# Side-chain changes in a minibinder for a CBS domain protein

The target was a CBS domain protein from Planctomycetia.

Target sequence: MGTASTTPSALRVSSVMQHPVVKLHETDSIQDAVDQLNENHVSALPVVNDDDQLVGILTVTDLLRLVQDAEQSLEDRMTVYENCFWLTELIRDTLGNNEVTTAMSSKPVTAKPDDPLQRVANLMLDHQVHHIPITTEGKQLVGMVSSVDFVRLAATPA

Starting binder sequence: MIDELERLIRDFMRRLVEAIRNITDREERLKYMRREAVEMIIEVREEIDEVRNSDDPDEEVIELLEELKRDFKFLVNLFSAMIGVLENEQ

All structures and binding outcomes here were predicted by computation, and none was measured.

Candidate 1 made two changes to the binder, I9→V and F74→Y. I9, in helix 1, had rested on target C84 and F85, while F74, in helix 3, lay against target I30, Q31, V34, I91, L95 and G96. The pair likely disfavored complex formation, and heavily, so the starting design remained the current lead. No reliable bound structure emerged, and this candidate alone could not show which change was responsible.

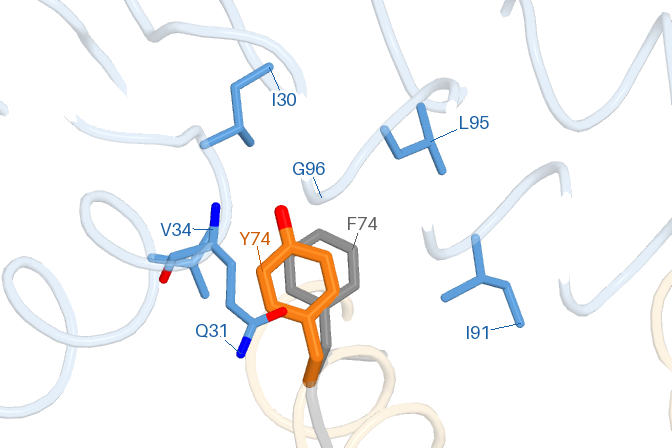
F74→Y, with the variant laid onto the earlier design's pose near target I30, V34, I91 and L95; close-ups show the old side chain in gray, the new in orange and target residues in blue. Here and below, any dashes link polar atoms that lie close in one sampled model; the text goes by what most predictions agree on, which may be fewer bonds.

Candidate 2 changed R14→L in binder helix 1, where the arginine had only grazed target M78. The predicted call was enhanced binding, and this became the current lead. Leucine settled against M78, probably because a compact nonpolar side chain suits methionine better than a long, charged one does.

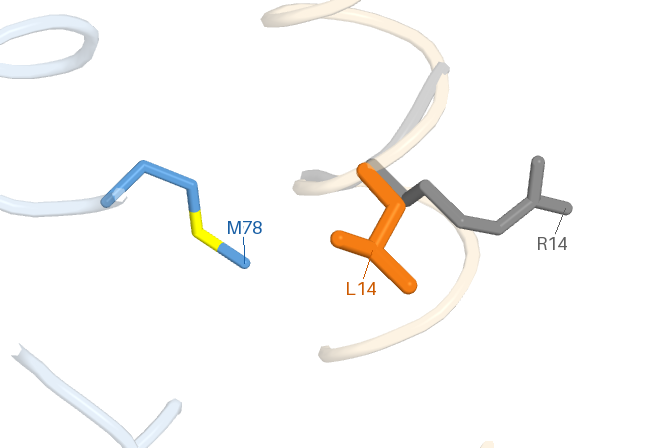
R14→L beside target M78.

Candidate 3 changed R10→Q, at a helix 1 position in light contact with target C84. The model suggested that this hindered recognition of the target, and it was dropped. Glutamine only brushed target M78 and C84, while binder M13 lost its packing on C84 and binder E67 its packing on target R92. The cost may have come from this loosening elsewhere.

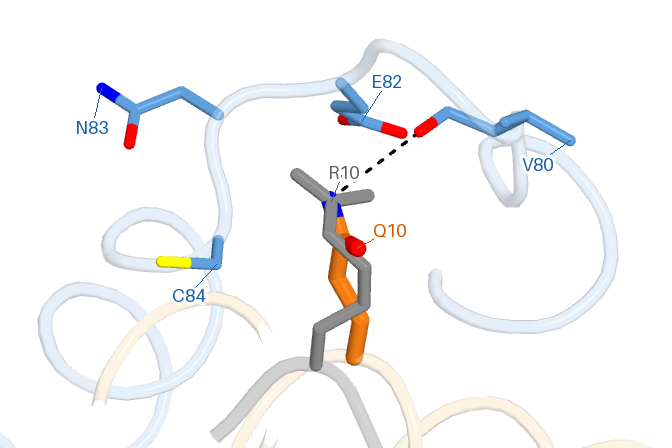
R10→Q near target V80, E82, N83 and C84.

Candidate 4 changed F74→I, replacing the binder ring that lay among target I30, Q31, V34, I91, L95 and G96. The predicted consequence was greatly weakened binding, and the current lead stood. The complex could not be modelled with confidence. A shorter, branched side chain probably could not cover this broad, mostly nonpolar patch as a flat ring did.

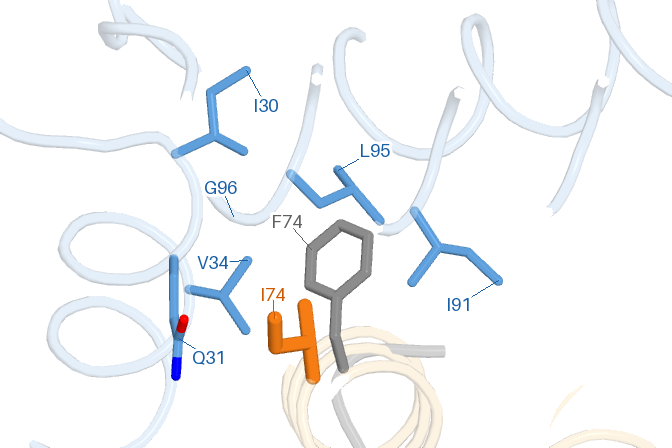
F74→I among target I30, Q31, V34, I91, L95 and G96.

Candidate 5 made I9→V alone, shortening the binder side chain that touched target C84 and F85. Predicted binding deteriorated sharply against the current lead, and the change was discarded. No dependable pose was found. Valine has just one methylene less than isoleucine, so the fit here appeared to be exacting. This change could by itself have accounted for the result of candidate 1.

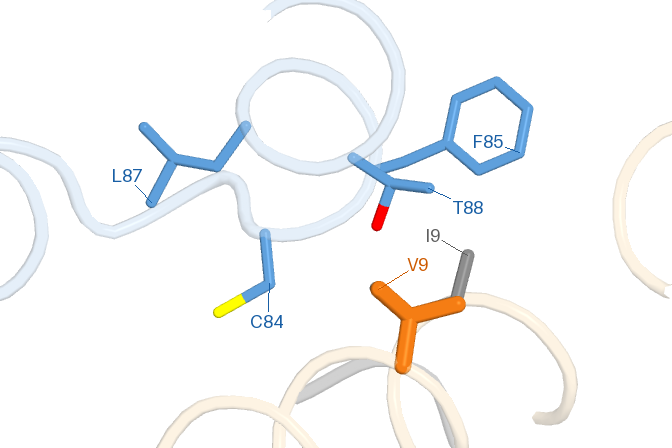
I9→V beside target C84, F85, L87 and T88.

Candidate 6 combined F74→Y and V85→Y in binder helix 3. F74 had covered the target patch around V34 and L95, and V85 had touched target V60. The variant's predicted affinity increased greatly, and it became the current lead. Y74 gave up target I30 and I91 but kept Q31, V34, L95 and G96, and hydrogen-bonded to the L95 backbone. Y85 reached target S43, V60 and L64 and hydrogen-bonded to T61. Binder L78 and M82 also gained packing, although E67 and L68 lost some. Tyrosine's large ring and polar tip plausibly suited these mixed surfaces, but the credit could not be divided from this result.

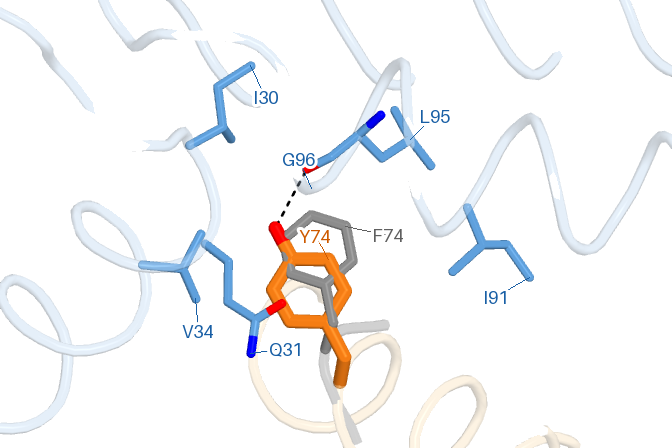
F74→Y among target I30, Q31, V34, I91, L95 and G96.

Candidate 7 changed A81→K in binder helix 3, where alanine had sat just within reach of target N38 and V60. This likely disfavored complex formation to a large degree and was not kept. No trustworthy bound arrangement was obtained. A long, charged side chain may have been hard to accommodate where a methyl group had sufficed.

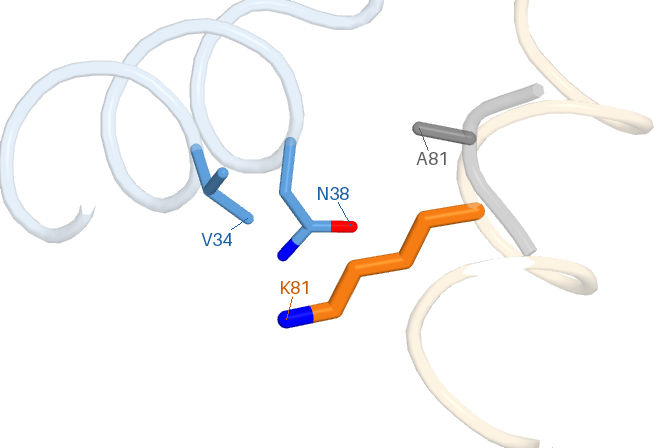
A81→K near target V34 and N38.

Candidate 8 paired A81→K with L16→I. Binder A81 had skimmed target N38 and V60, and L16, in helix 1, had leaned on target L74. The predicted call was reduced binding, so neither change was retained. I16 still touched L74. K81 lay against target L37, N38 and V60 and hydrogen-bonded to the backbone of L37 and V42, but binder N77 lost its backbone hydrogen bond to N38. Lysine could thus be fitted in, perhaps at its neighbor's expense. The contacts did not explain why the pair fared less badly than A81→K alone.

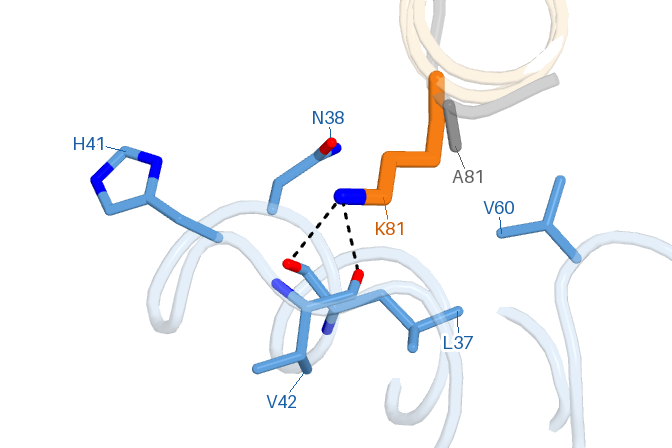
A81→K near target L37, N38, H41, V42 and V60.

Candidate 9 made R10→Y and V17→E in binder helix 1. R10 had contacted target C84, and V17 target L74 and M78. The model suggested that the pair left recognition about the same, and the current lead stayed. Y10 maintained the C84 contact. E17 kept M78 but lost L74, and the salt bridge from binder R21 to target E75 disappeared. Either these losses mattered little or the tyrosine offset them.

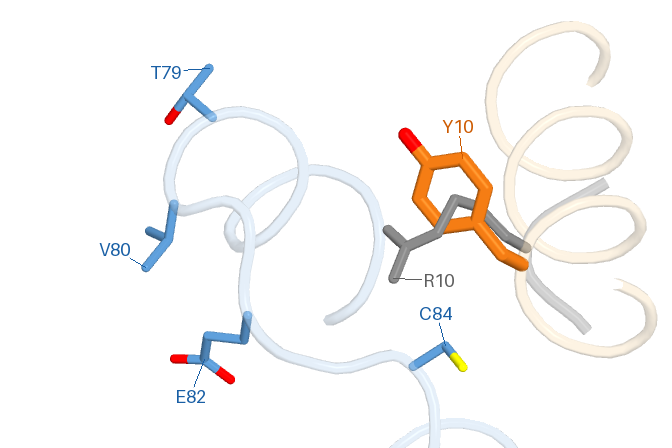
R10→Y near target T79, V80, E82 and C84.

Candidate 10 combined L30→K in binder helix 2 with Y85→S. L30 had grazed target L64 and V67, while Y85 had packed on target S43, V60 and L64 and hydrogen-bonded to T61. The predicted consequence was much weaker binding, and both were dropped. S85 retained S43 and V60 but reached neither L64 nor T61. K30 lay against L64, and binder R21 again lost its salt bridge. Removing the ring and bringing a charge beside a nonpolar surface could each have contributed.

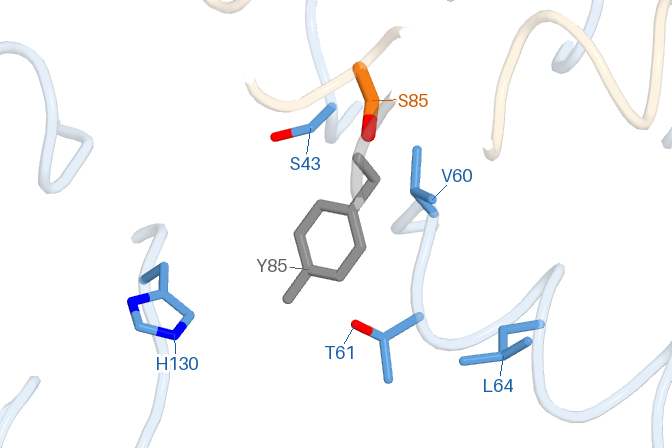
Y85→S near target S43, V60, T61, L64 and H130.

Candidate 11 changed N77→S in binder helix 3, where asparagine had shared a backbone hydrogen bond with target N38. Predicted binding held roughly steady, and the current lead was unchanged. Serine preserved that bond and added another to N38. The extra bond brought no evident gain, perhaps because it merely replaced bonds to water.

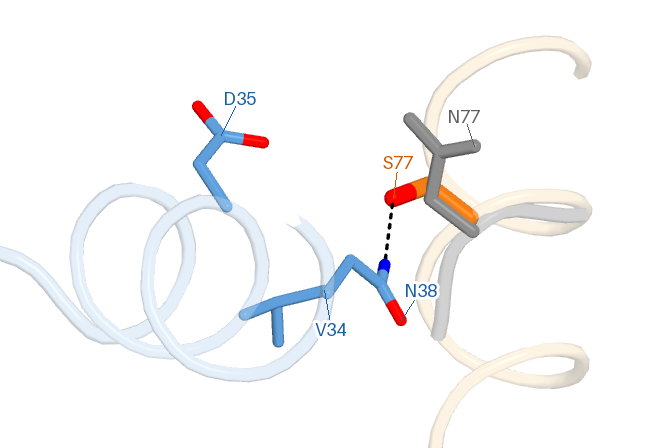
N77→S near target V34, D35 and N38.

Candidate 12 made R10→D and F79→I. Binder R10 had rested on target C84, and F79, in helix 3, had lightly touched target V67. The variant's predicted affinity decreased steeply, and it was set aside. There was no credible pose to inspect. Aspartate might have been repelled by nearby target E82, or the lost ring might have supported the binder's fold; the two effects were not separated.

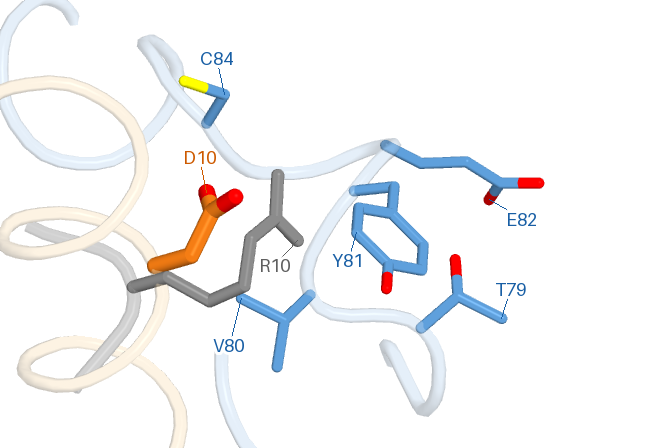
R10→D near target T79, V80, Y81, E82 and C84.

Candidate 13 changed T24→K in a binder loop that had no steady target contact at this position. The change likely left complex formation unaffected and was not adopted. Lysine found no lasting partner either. The salt bridge between binder R21 and target E75 was lost without apparent cost, suggesting that it contributed little.

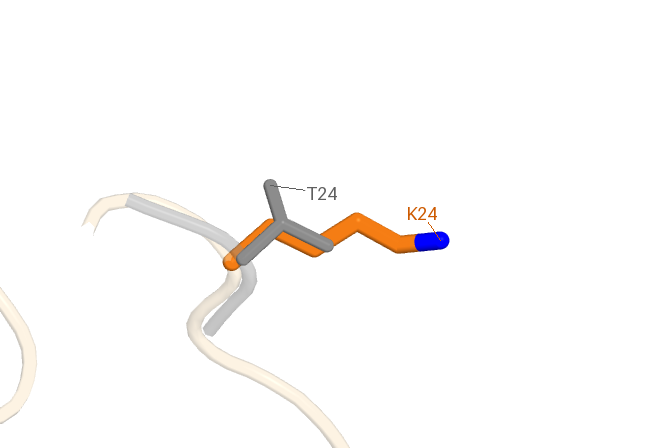
T24→K, with no target residue close enough to be drawn.

Candidate 14 changed M82→L in binder helix 3, where methionine had packed against target V60, L63, L64 and V67. The predicted call was essentially unchanged binding, and the current lead stood. Leucine kept L63, L64 and V67 but missed V60, and binder L78 lost touch with L63. This hydrophobic patch seemed to accept another nonpolar side chain of similar size.

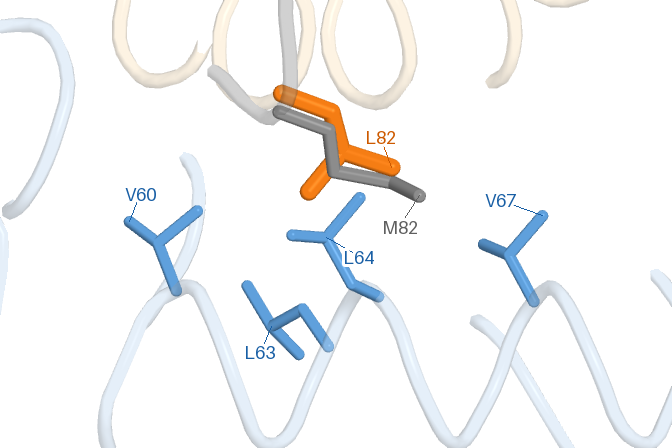
M82→L against target V60, L63, L64 and V67.

Candidate 15 combined R26→V in binder helix 2 with M82→I. R26 had brushed target L64 and Q68, and M82 had covered target V60, L63, L64 and V67. The model suggested enhanced recognition, and this became the current lead. V26 remained a marginal contact, I82 kept all of methionine's partners, and binder F79 now packed on V67. However, binder Y85 lost its hydrogen bond to target T61, and both Y85 and binder L86 lost contact with L64. A less flexible side chain at 82 or the removal of charge near L64 may have helped, but the contacts gave no clear explanation.

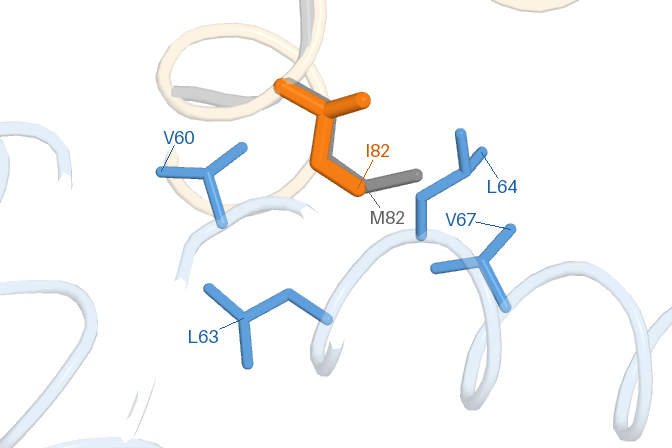
M82→I against target V60, L63, L64 and V67.

Candidate 16 changed R29→N in binder helix 2, where arginine had formed a salt bridge with target E71. The predicted consequence was severely weakened binding, and arginine was retained. Asparagine, short and neutral, held no steady target contact. Binder R10, V17 and I20 picked up contacts, but L5, E6 and I9 all came away from target F85. The salt bridge had probably helped hold the binder in register.

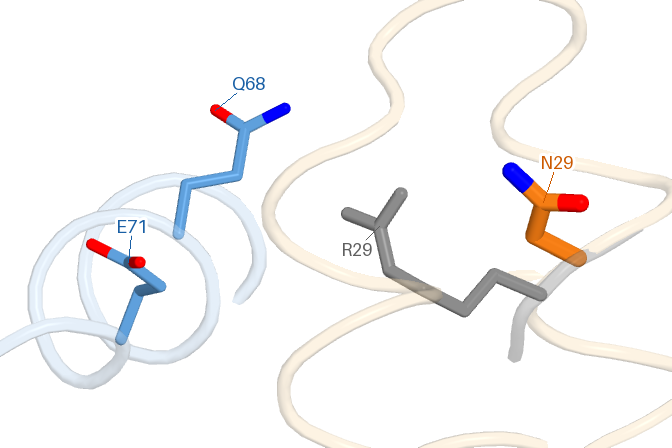
R29→N near target Q68 and E71.

Candidate 17 made the reversal Y74→F. The binder's tyrosine had packed on target Q31, V34, L95 and G96 and hydrogen-bonded to the L95 backbone. Predicted binding held about level, so tyrosine stayed. Phenylalanine lacked the hydrogen bond but regained target I30 and I91. The ring therefore seemed to matter more than the hydroxyl. This also hinted that V85→Y had supplied much of the gain in candidate 6, although the binder had changed since then.

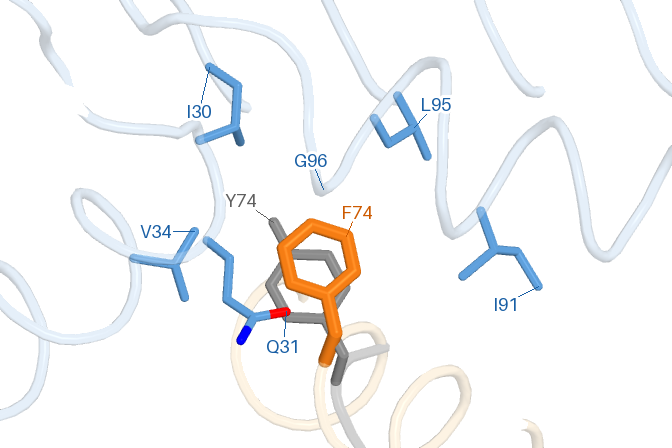
Y74→F among target I30, Q31, V34, I91, L95 and G96.

Candidate 18 paired L5→I in binder helix 1 with M33→Q in helix 2. L5 had rested on target F85, and M33 had only skimmed target E71. The variant's predicted affinity was maintained, and the current lead was kept. I5 still met F85, Q33 hydrogen-bonded to E71, and binder R29 added packing against E71. A further polar partner may have offered little to a glutamate already paired with arginine.

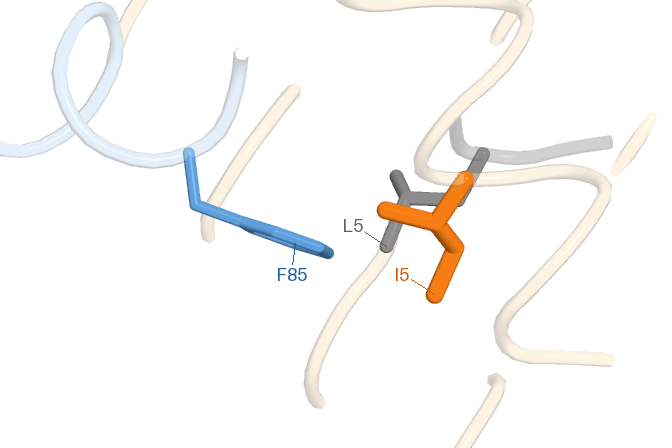
L5→I beside target F85.

The best design overall was candidate 15, which carried R14→L, R26→V, F74→Y, M82→I and V85→Y. It had a confidently modelled interface and was predicted to bind far better than the starting design.

Final binder sequence: MIDELERLIRDFMLRLVEAIRNITDVEERLKYMRREAVEMIIEVREEIDEVRNSDDPDEEVIELLEELKRDFKYLVNLFSAIIGYLENEQ

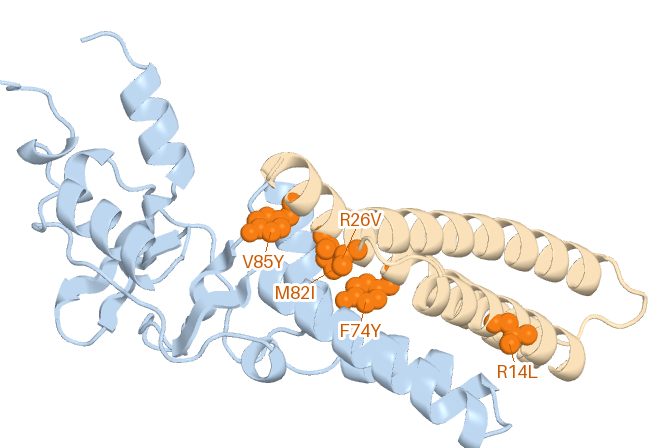
The whole final complex, with the target in pale blue, the binder in pale orange and the side chains that differ from the start as orange spheres.

For this target, the predictions favored nonpolar packing from binder helices 1 and 3, supported by a salt bridge from helix 2. Helix 1 needed the full reach of isoleucine at position 9, against target C84, F85, L87 and T88. Leucine was preferred to arginine at 14, near target M78, although that contact was not a steady feature of the final model. Helix 2 needed arginine at 29, opposite target E71. Helix 3 did best with an aromatic ring, phenylalanine or tyrosine, at 74 near target V34 and L95, and a medium-sized hydrophobic residue at 82 against V60, L63, L64 and V67. Tyrosine at 85, beside target S43 and V60, was also favored, though it was never tested alone.

The predictions argued against valine at binder position 9, glutamine at 10, asparagine at 29, isoleucine at 74 and lysine at 81. They also disfavored the pairs L30→K with Y85→S and R10→D with F79→I. Extra hydrogen bonds to target N38 or E71 brought no clear predicted benefit, so preserving the close nonpolar fit and the R29 salt bridge came first.